# Side-chain swaps in a minibinder for a transthyretin-like protein

An aspartate sits beside a leucine and a phenylalanine in a loop of the target, a transthyretin-like family protein from Strongyloidea. This loop, neighboring strands and a short helix form the site for a 64-residue minibinder. All structures and binding outcomes here are computer predictions, not measurements.

Target sequence: MYRALLIVVMLAVGEAVRDQSIAVKGRLLCGSGPAKNVRVKLIDTDTGRPDDMLDQGYTDTNGDFSLSGGTAETTDIDPILRIYHDCNDVTGLANVPKPGSRKVTFRLPGKYITYAKQPKTTMDIGAVNLELHFLDEGREYIVS

Starting binder: GVRPVLFEQENSYVLVANFYNKDGTIKKYIQVPFYKSEGVKEITVTFEGKKYKFDIDELKKILQ

Computed backbone of the complex, before any changes:
Amino acid sequence: MYRALLIVVMLAVGEAVRDQSIAVKGRLLCGSGPAKNVRVKLIDTDTGRPDDMLDQGYTDTNGDFSLSGGTAETTDIDPILRIYHDCNDVTGLANVPKPGSRKVTFRLPGKYITYAKQPKTTMDIGAVNLELHFLDEGREYIVS
Amino acid sequence: GVRPVLFEQENSYVLVANFYNKDGTIKKYIQVPFYKSEGVKEITVTFEGKKYKFDIDELKKILQ
Repeated sequence: MYRALLIVVMLAVGEAVRDQSIAVKGRLLCGSGPAKNVRVKLIDTDTGRPDDMLDQGYTDTNGDFSLSGGTAETTDIDPILRIYHDCNDVTGLANVPKPGSRKVTFRLPGKYITYAKQPKTTMDIGAVNLELHFLDEGREYIVS
Repeated sequence: GVRPVLFEQENSYVLVANFYNKDGTIKKYIQVPFYKSEGVKEITVTFEGKKYKFDIDELKKILQ
């Protein structure tokens, strides 16, 4: 009885979670100027599980942002940077604003994952201009 | 100069190849989206009469 319990406990400890963290920074533009007050989110996505919010914020008056966060999982995290914005988000020749926001999602390279609670490096994405169309962009009508 | 970055989306990539002035400001931004299914291996950008070739397979190695 006691030895069988130890075997079962040993089998149940077969998969370990690991602390994983990531950091990303950059500058967002809208045409020739900064994309100010743009919502940015750093998210861990997983197939078959709810996404984990690792960090979030807004771009500053220069269009700059810096996000960092982490979580513990048995498998490698799937980090994404998600950007919600209204840059060049108008209809027709009248330039009427569209409802909701443009939603742009970038997968972040696995090499920037640190296997610790605190990231050792920060991915600098450089400057990205949001005025242009992205092939995989979507829309989000309620952005928190 | 120019500092290319390749971004990965669900079904596409975006090559961002901004051209910078000496003071670090952006002289020209270039963003080229393309589908993963197209199998693009090289993108050529002409700027100020010069051709810049970006090897996509090399840039994909940075995504690892």

Each design makes swaps in the parent sequence, meaning the best binder so far, and is compared with it. Swaps carry forward only where stated.

## The third strand and the aspartate loop

What does Y29W do, where the binder's third-strand tyrosine only grazes target G31 and N129?

Result: Predicted binding is essentially unchanged. Tryptophan rests against target L29 and A127, apparently for no net benefit.

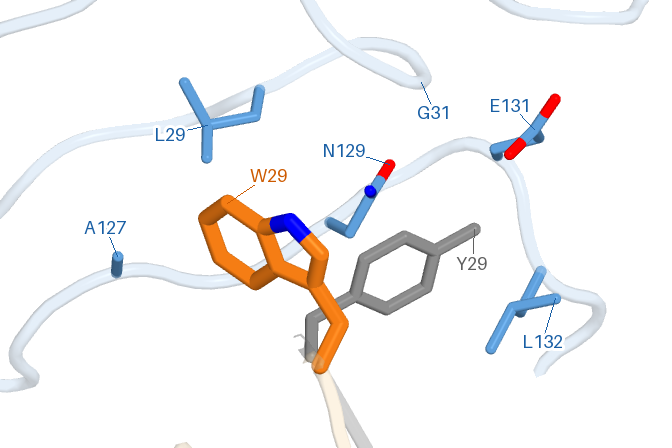
Y29W near target L29, A127 and N129, with the old side chain gray, the new one orange and target residues blue. Each close-up shows one of several predicted models, with close polar atoms joined by dashes; the text follows the consensus of the predictions, so the two can differ.

How does S12Y+Q31L fare? Binder S12 lies against target L135 and hydrogen-bonds to D136 through both backbone and side chain. Binder Q31 bonds to the backbone of target N129 and contacts N129 and L132.

Result: Computed binding goes down sharply, and the binder has no reliable placement. Tyrosine may crowd the loop, and leucine cannot make glutamine's side-chain hydrogen bond, so either swap could be responsible.

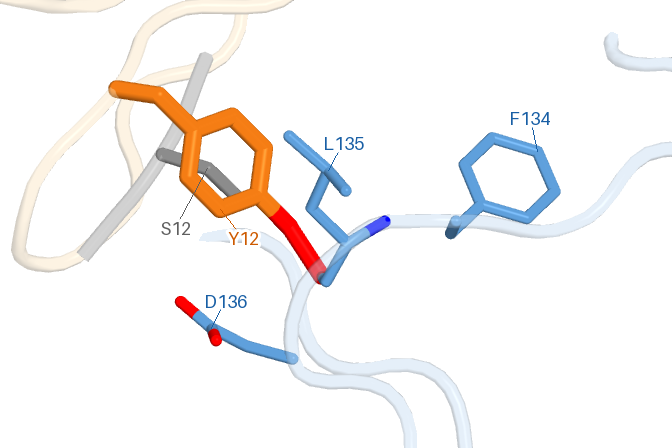
S12Y beside target F134, L135 and D136.

## The binder's helix and first turn

What about I62V+L63R in the binder's helix? I62 lightly brushes target P109 and K111, and L63 brushes target P109 and G110.

Result: Predicted affinity stays about level. Arginine bonds to the backbone of target R107 and leans on P109, while valine skims target K111. An added hydrogen bond need not pay, perhaps because polar groups must give up water to form it.

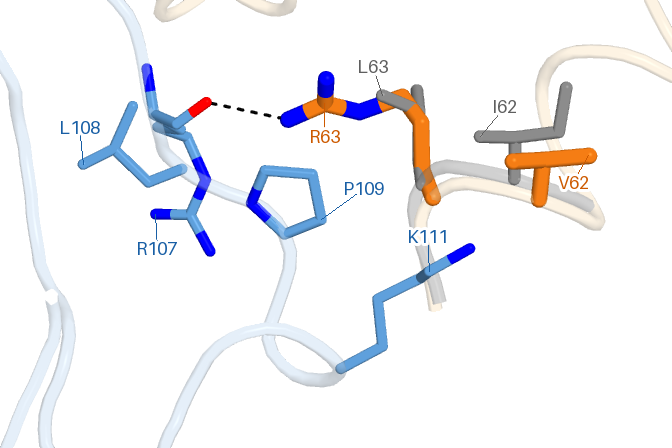
I62V+L63R with target R107, P109 and K111.

Does E10H+Y35G matter, given that binder E10 bonds through its backbone to target D136 and binder Y35 rests on target L135?

Result: Computed binding holds steady. Histidine keeps the backbone bond, while glycine gives up most of the contact with target L135, suggesting that this ring is dispensable.

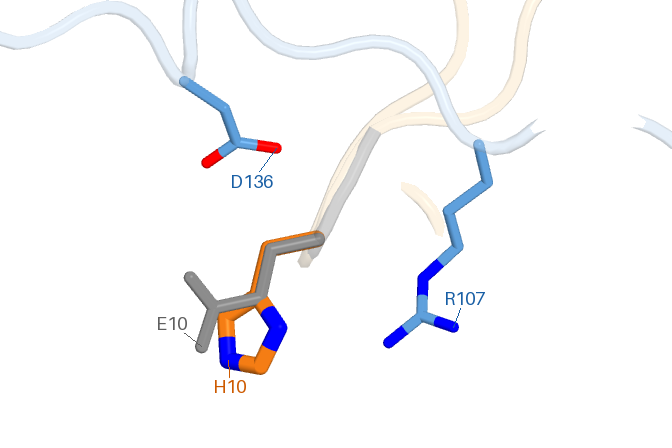
E10H near target R107 and D136.

## Across the binder's sheet

What follows from N18Y+Y20M on the second strand? Binder N18 hydrogen-bonds to the backbone of target A127, which binder Y20 just reaches.

Result: The pair is predicted to weaken binding. The new tyrosine keeps the bond and lies against target A127, while methionine makes no lasting contact. Target N129 gains a bond from binder Y29 but loses its packing with binder Q31, so the added bulk may disturb its neighbors.

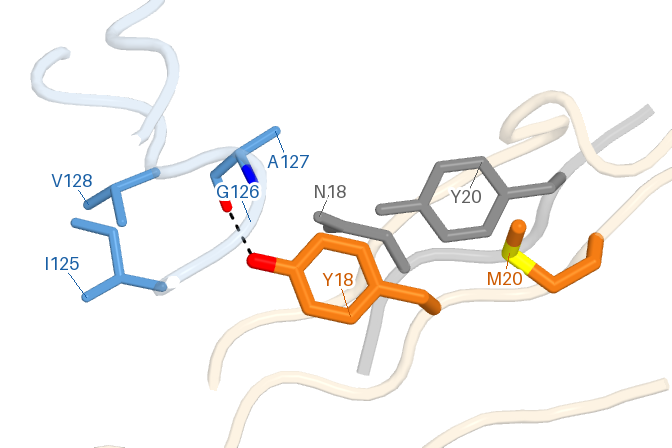
N18Y+Y20M alongside target I125, G126, A127 and V128.

How does Q9Y+S12H compare? Binder Q9 bonds to the backbone of target T105 and contacts F106 and D136, while binder S12 engages target L135 and D136.

Result: Predicted affinity is much lower, with no dependable bound arrangement. Two rings may not fit where slimmer polar side chains made hydrogen bonds, though their effects cannot be separated.

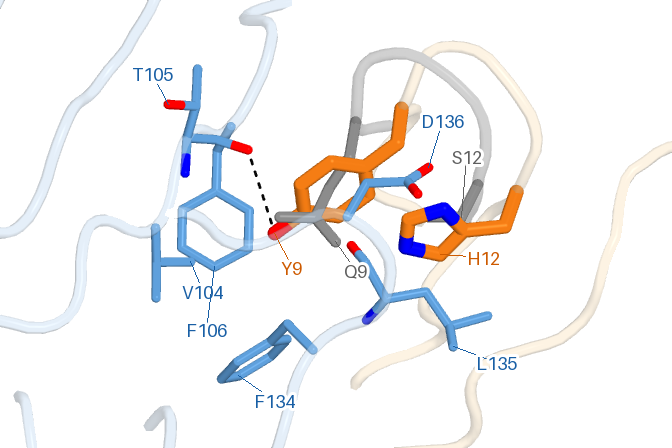
Q9Y+S12H among target T105, F106, L135 and D136.

What happens with F7E+Y20S? Binder F7, on the first strand, sits against target F106, I125 and V128, whereas binder Y20 only grazes target A127.

Result: Predicted binding is greatly reduced, and the binder's position becomes uncertain. Putting a charge into a hydrophobic patch is the likeliest cause, although F7E is not tested alone.

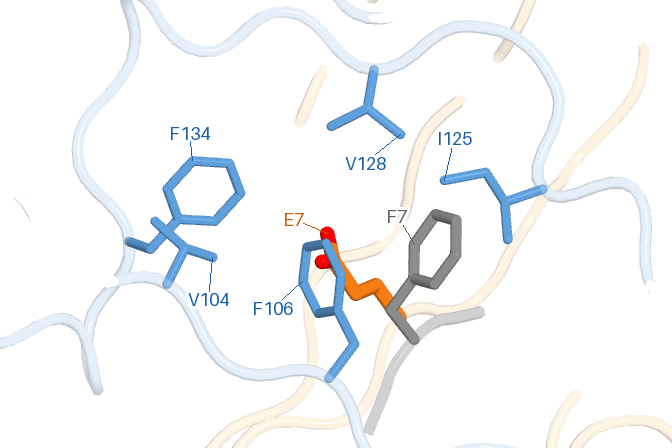
F7E, laid onto the earlier design's pose, near target F106, I125 and V128.

Does E8N+Q64E shift anything? Binder E8 meets target R107 through a backbone-to-backbone bond, packing and a salt bridge. The binder's terminal Q64 skims target P109 and K111.

Result: There is little change in computed binding. Asparagine keeps the backbone bond and packing, so the lost salt bridge seems optional. Binder E64 has no stable contact, and binder E10 loses its bond to target D136.

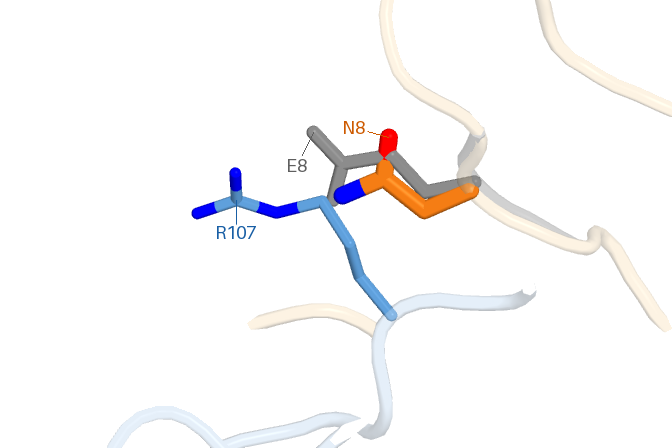
E8N next to target R107.

What is the effect of E10Y+Q31V? Binder E10 has a backbone bond to target D136, and binder Q31 bonds to target N129 while lying against it and L132.

Result: Computed binding goes down. Tyrosine retains the backbone bond, but valine keeps only the contact with target L132, and binder K36 ends up near the like-charged target R107. Losing the glutamine's hold on target N129 is a plausible cause.

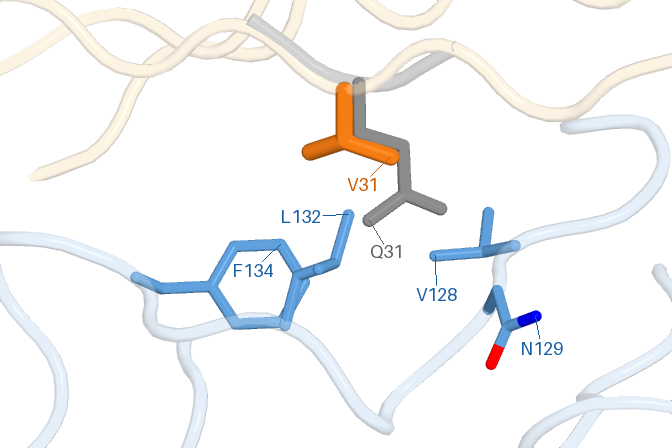
Q31V with target V128, N129, L132 and F134.

## The rim of the interface

What does I26L+I62D bring? Binder I26, in a loop, lightly touches target L29 and A127, and binder I62 brushes target P109 and K111.

Result: Predicted binding is improved, and this design becomes the parent sequence. Aspartate forms a salt bridge with target K111, while leucine keeps the same faint contacts. The charge pair is the likelier contributor, though neither swap is isolated.

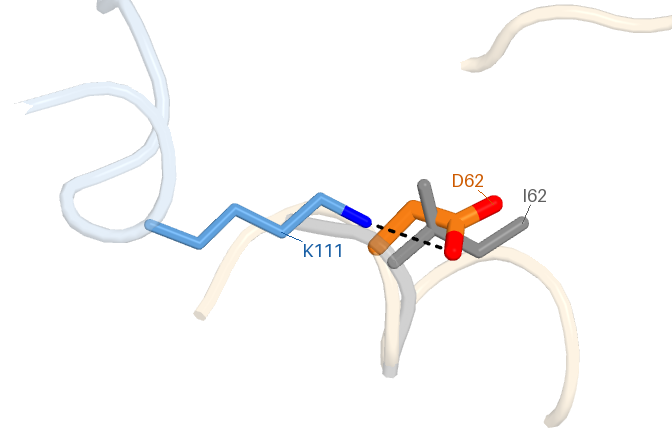
I62D beside target K111.

How about R3P+Y20L, where binder R3 hydrogen-bonds to the backbone of target D124 and binder Y20 just reaches target A127?

Result: Predicted affinity is much the same. Neither new residue keeps a steady contact. Binder V2 settles against target D124 and G126, and binder V16 takes over from F7 against target V128, which may offset the lost bond.

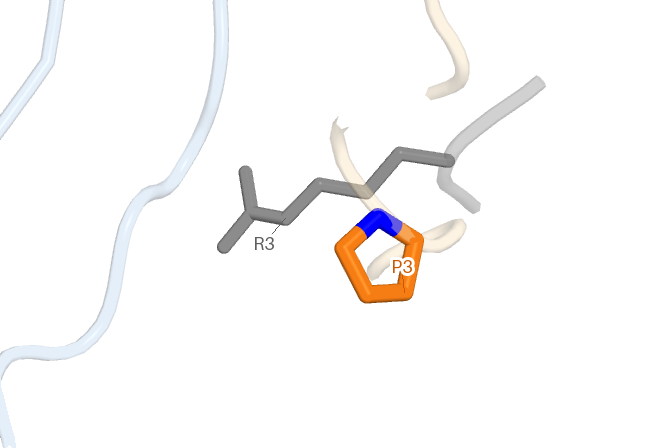
R3P, with the old binder laid onto the new pose and no target residue close enough to draw.

What does L26V do to a binder whose leucine only skims target L29 and A127?

Result: This swap is predicted to weaken binding. Valine retains just a light touch on target A127. Its shorter reach may matter, but such faint contacts do not fully explain the drop.

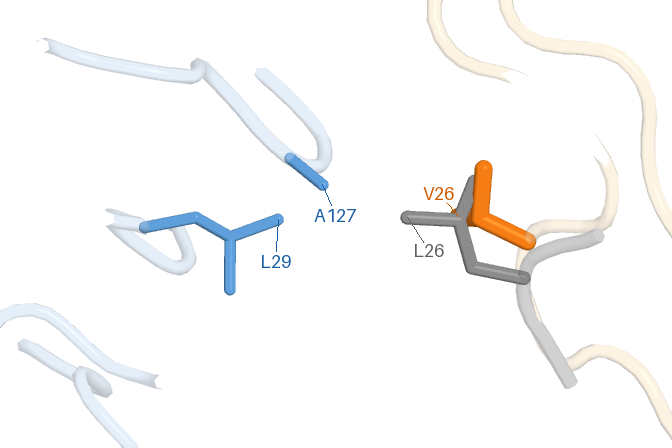
L26V near target L29 and A127.

## The target's strands and adjoining loop

What comes of F7L+N11K? Binder F7 lies against target F106, I125 and V128, and binder N11 bonds through its backbone to target D136.

Result: Computed binding goes up, and both swaps join the parent sequence. Leucine contacts target F106 and I125, and lysine keeps the backbone bond. Binder V5 now meets target I125, while binder E8 loses its salt bridge. Leucine may fit the hydrophobic patch more comfortably, but the gain cannot be assigned to either swap.

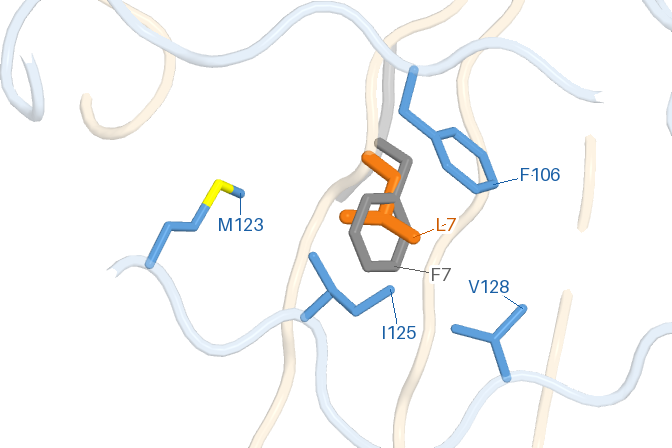
F7L among target F106, M123, I125 and V128.

Where does S12Y+Q31A land, with binder S12 engaging target L135 and D136, and binder Q31 engaging target N129 and L132?

Result: Predicted affinity is far lower. Tyrosine lies against target L135 and D136 without either hydrogen bond, and alanine hardly reaches target L132. Binder V14 loses its packing against target F134, as do binder P33 and Y35 against target L135. The ring may wedge the loop away, compounding the loss of glutamine.

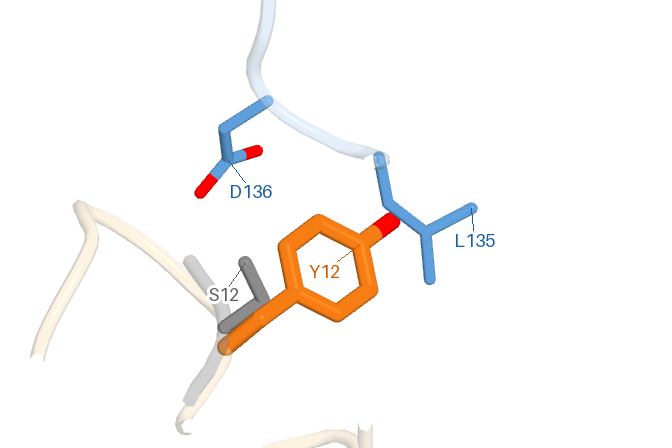
S12Y beside target L135 and D136.

What does Y29V change, now that binder Y29 hydrogen-bonds to target N129 and E131 and rests against N129?

Result: The swap is predicted to strengthen binding and enters the parent sequence. Those bonds disappear, while binder V29 and L26 both sit against target A127. Tryptophan also reached that alanine without benefit in an earlier parent sequence, so valine's small size and preference for strands may be what counts.

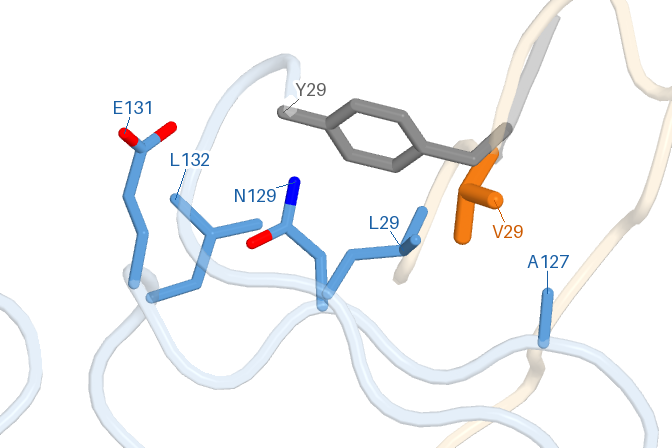
Y29V with target L29, A127, N129 and E131.

How does E10N compare, where the binder's glutamate bonds to target D136 through its backbone?

Result: Predicted binding is effectively unchanged. Asparagine keeps that bond and adds one to target R107, suggesting that the side chain here matters little.

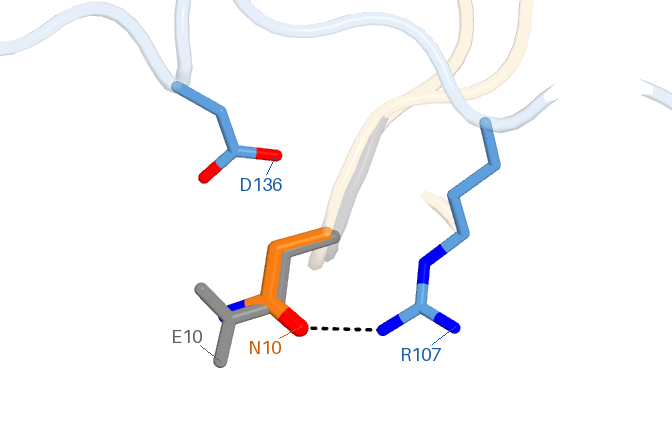
E10N near target R107 and D136.

## The whole interface

The best design carries F7L+N11K+I26L+Y29V+I62D, and its predicted affinity is much higher than that of the starting binder.

Final binder: GVRPVLLEQEKSYVLVANFYNKDGTLKKVIQVPFYKSEGVKEITVTFEGKKYKFDIDELKKDLQ

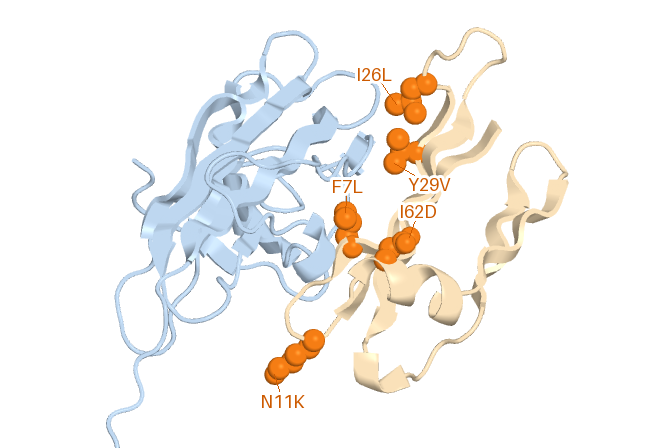
The final complex, with the target pale blue, the binder pale orange and side chains that differ from the start as orange spheres.

The predictions favor a hydrophobic side chain such as leucine at binder position 7, against target F106 and I125. They also favor keeping the binder's hydrogen-bonding residues: small S12 at target D136, and Q9, N18 and Q31 at the backbones of target T105, A127 and N129, respectively. The evidence for all of these comes from paired swaps.

Around that center, the preferred binder has leucine at 26 and valine at 29 against target A127, and aspartate at 62 opposite target K111. Binder positions 8, 10 and 11 bond through their backbones and appear to accept other side chains.

The swaps to avoid, by these predictions, put a charge at binder position 7, rings at 9, 12 or 18, a nonpolar residue at 31, or the shorter valine at 26.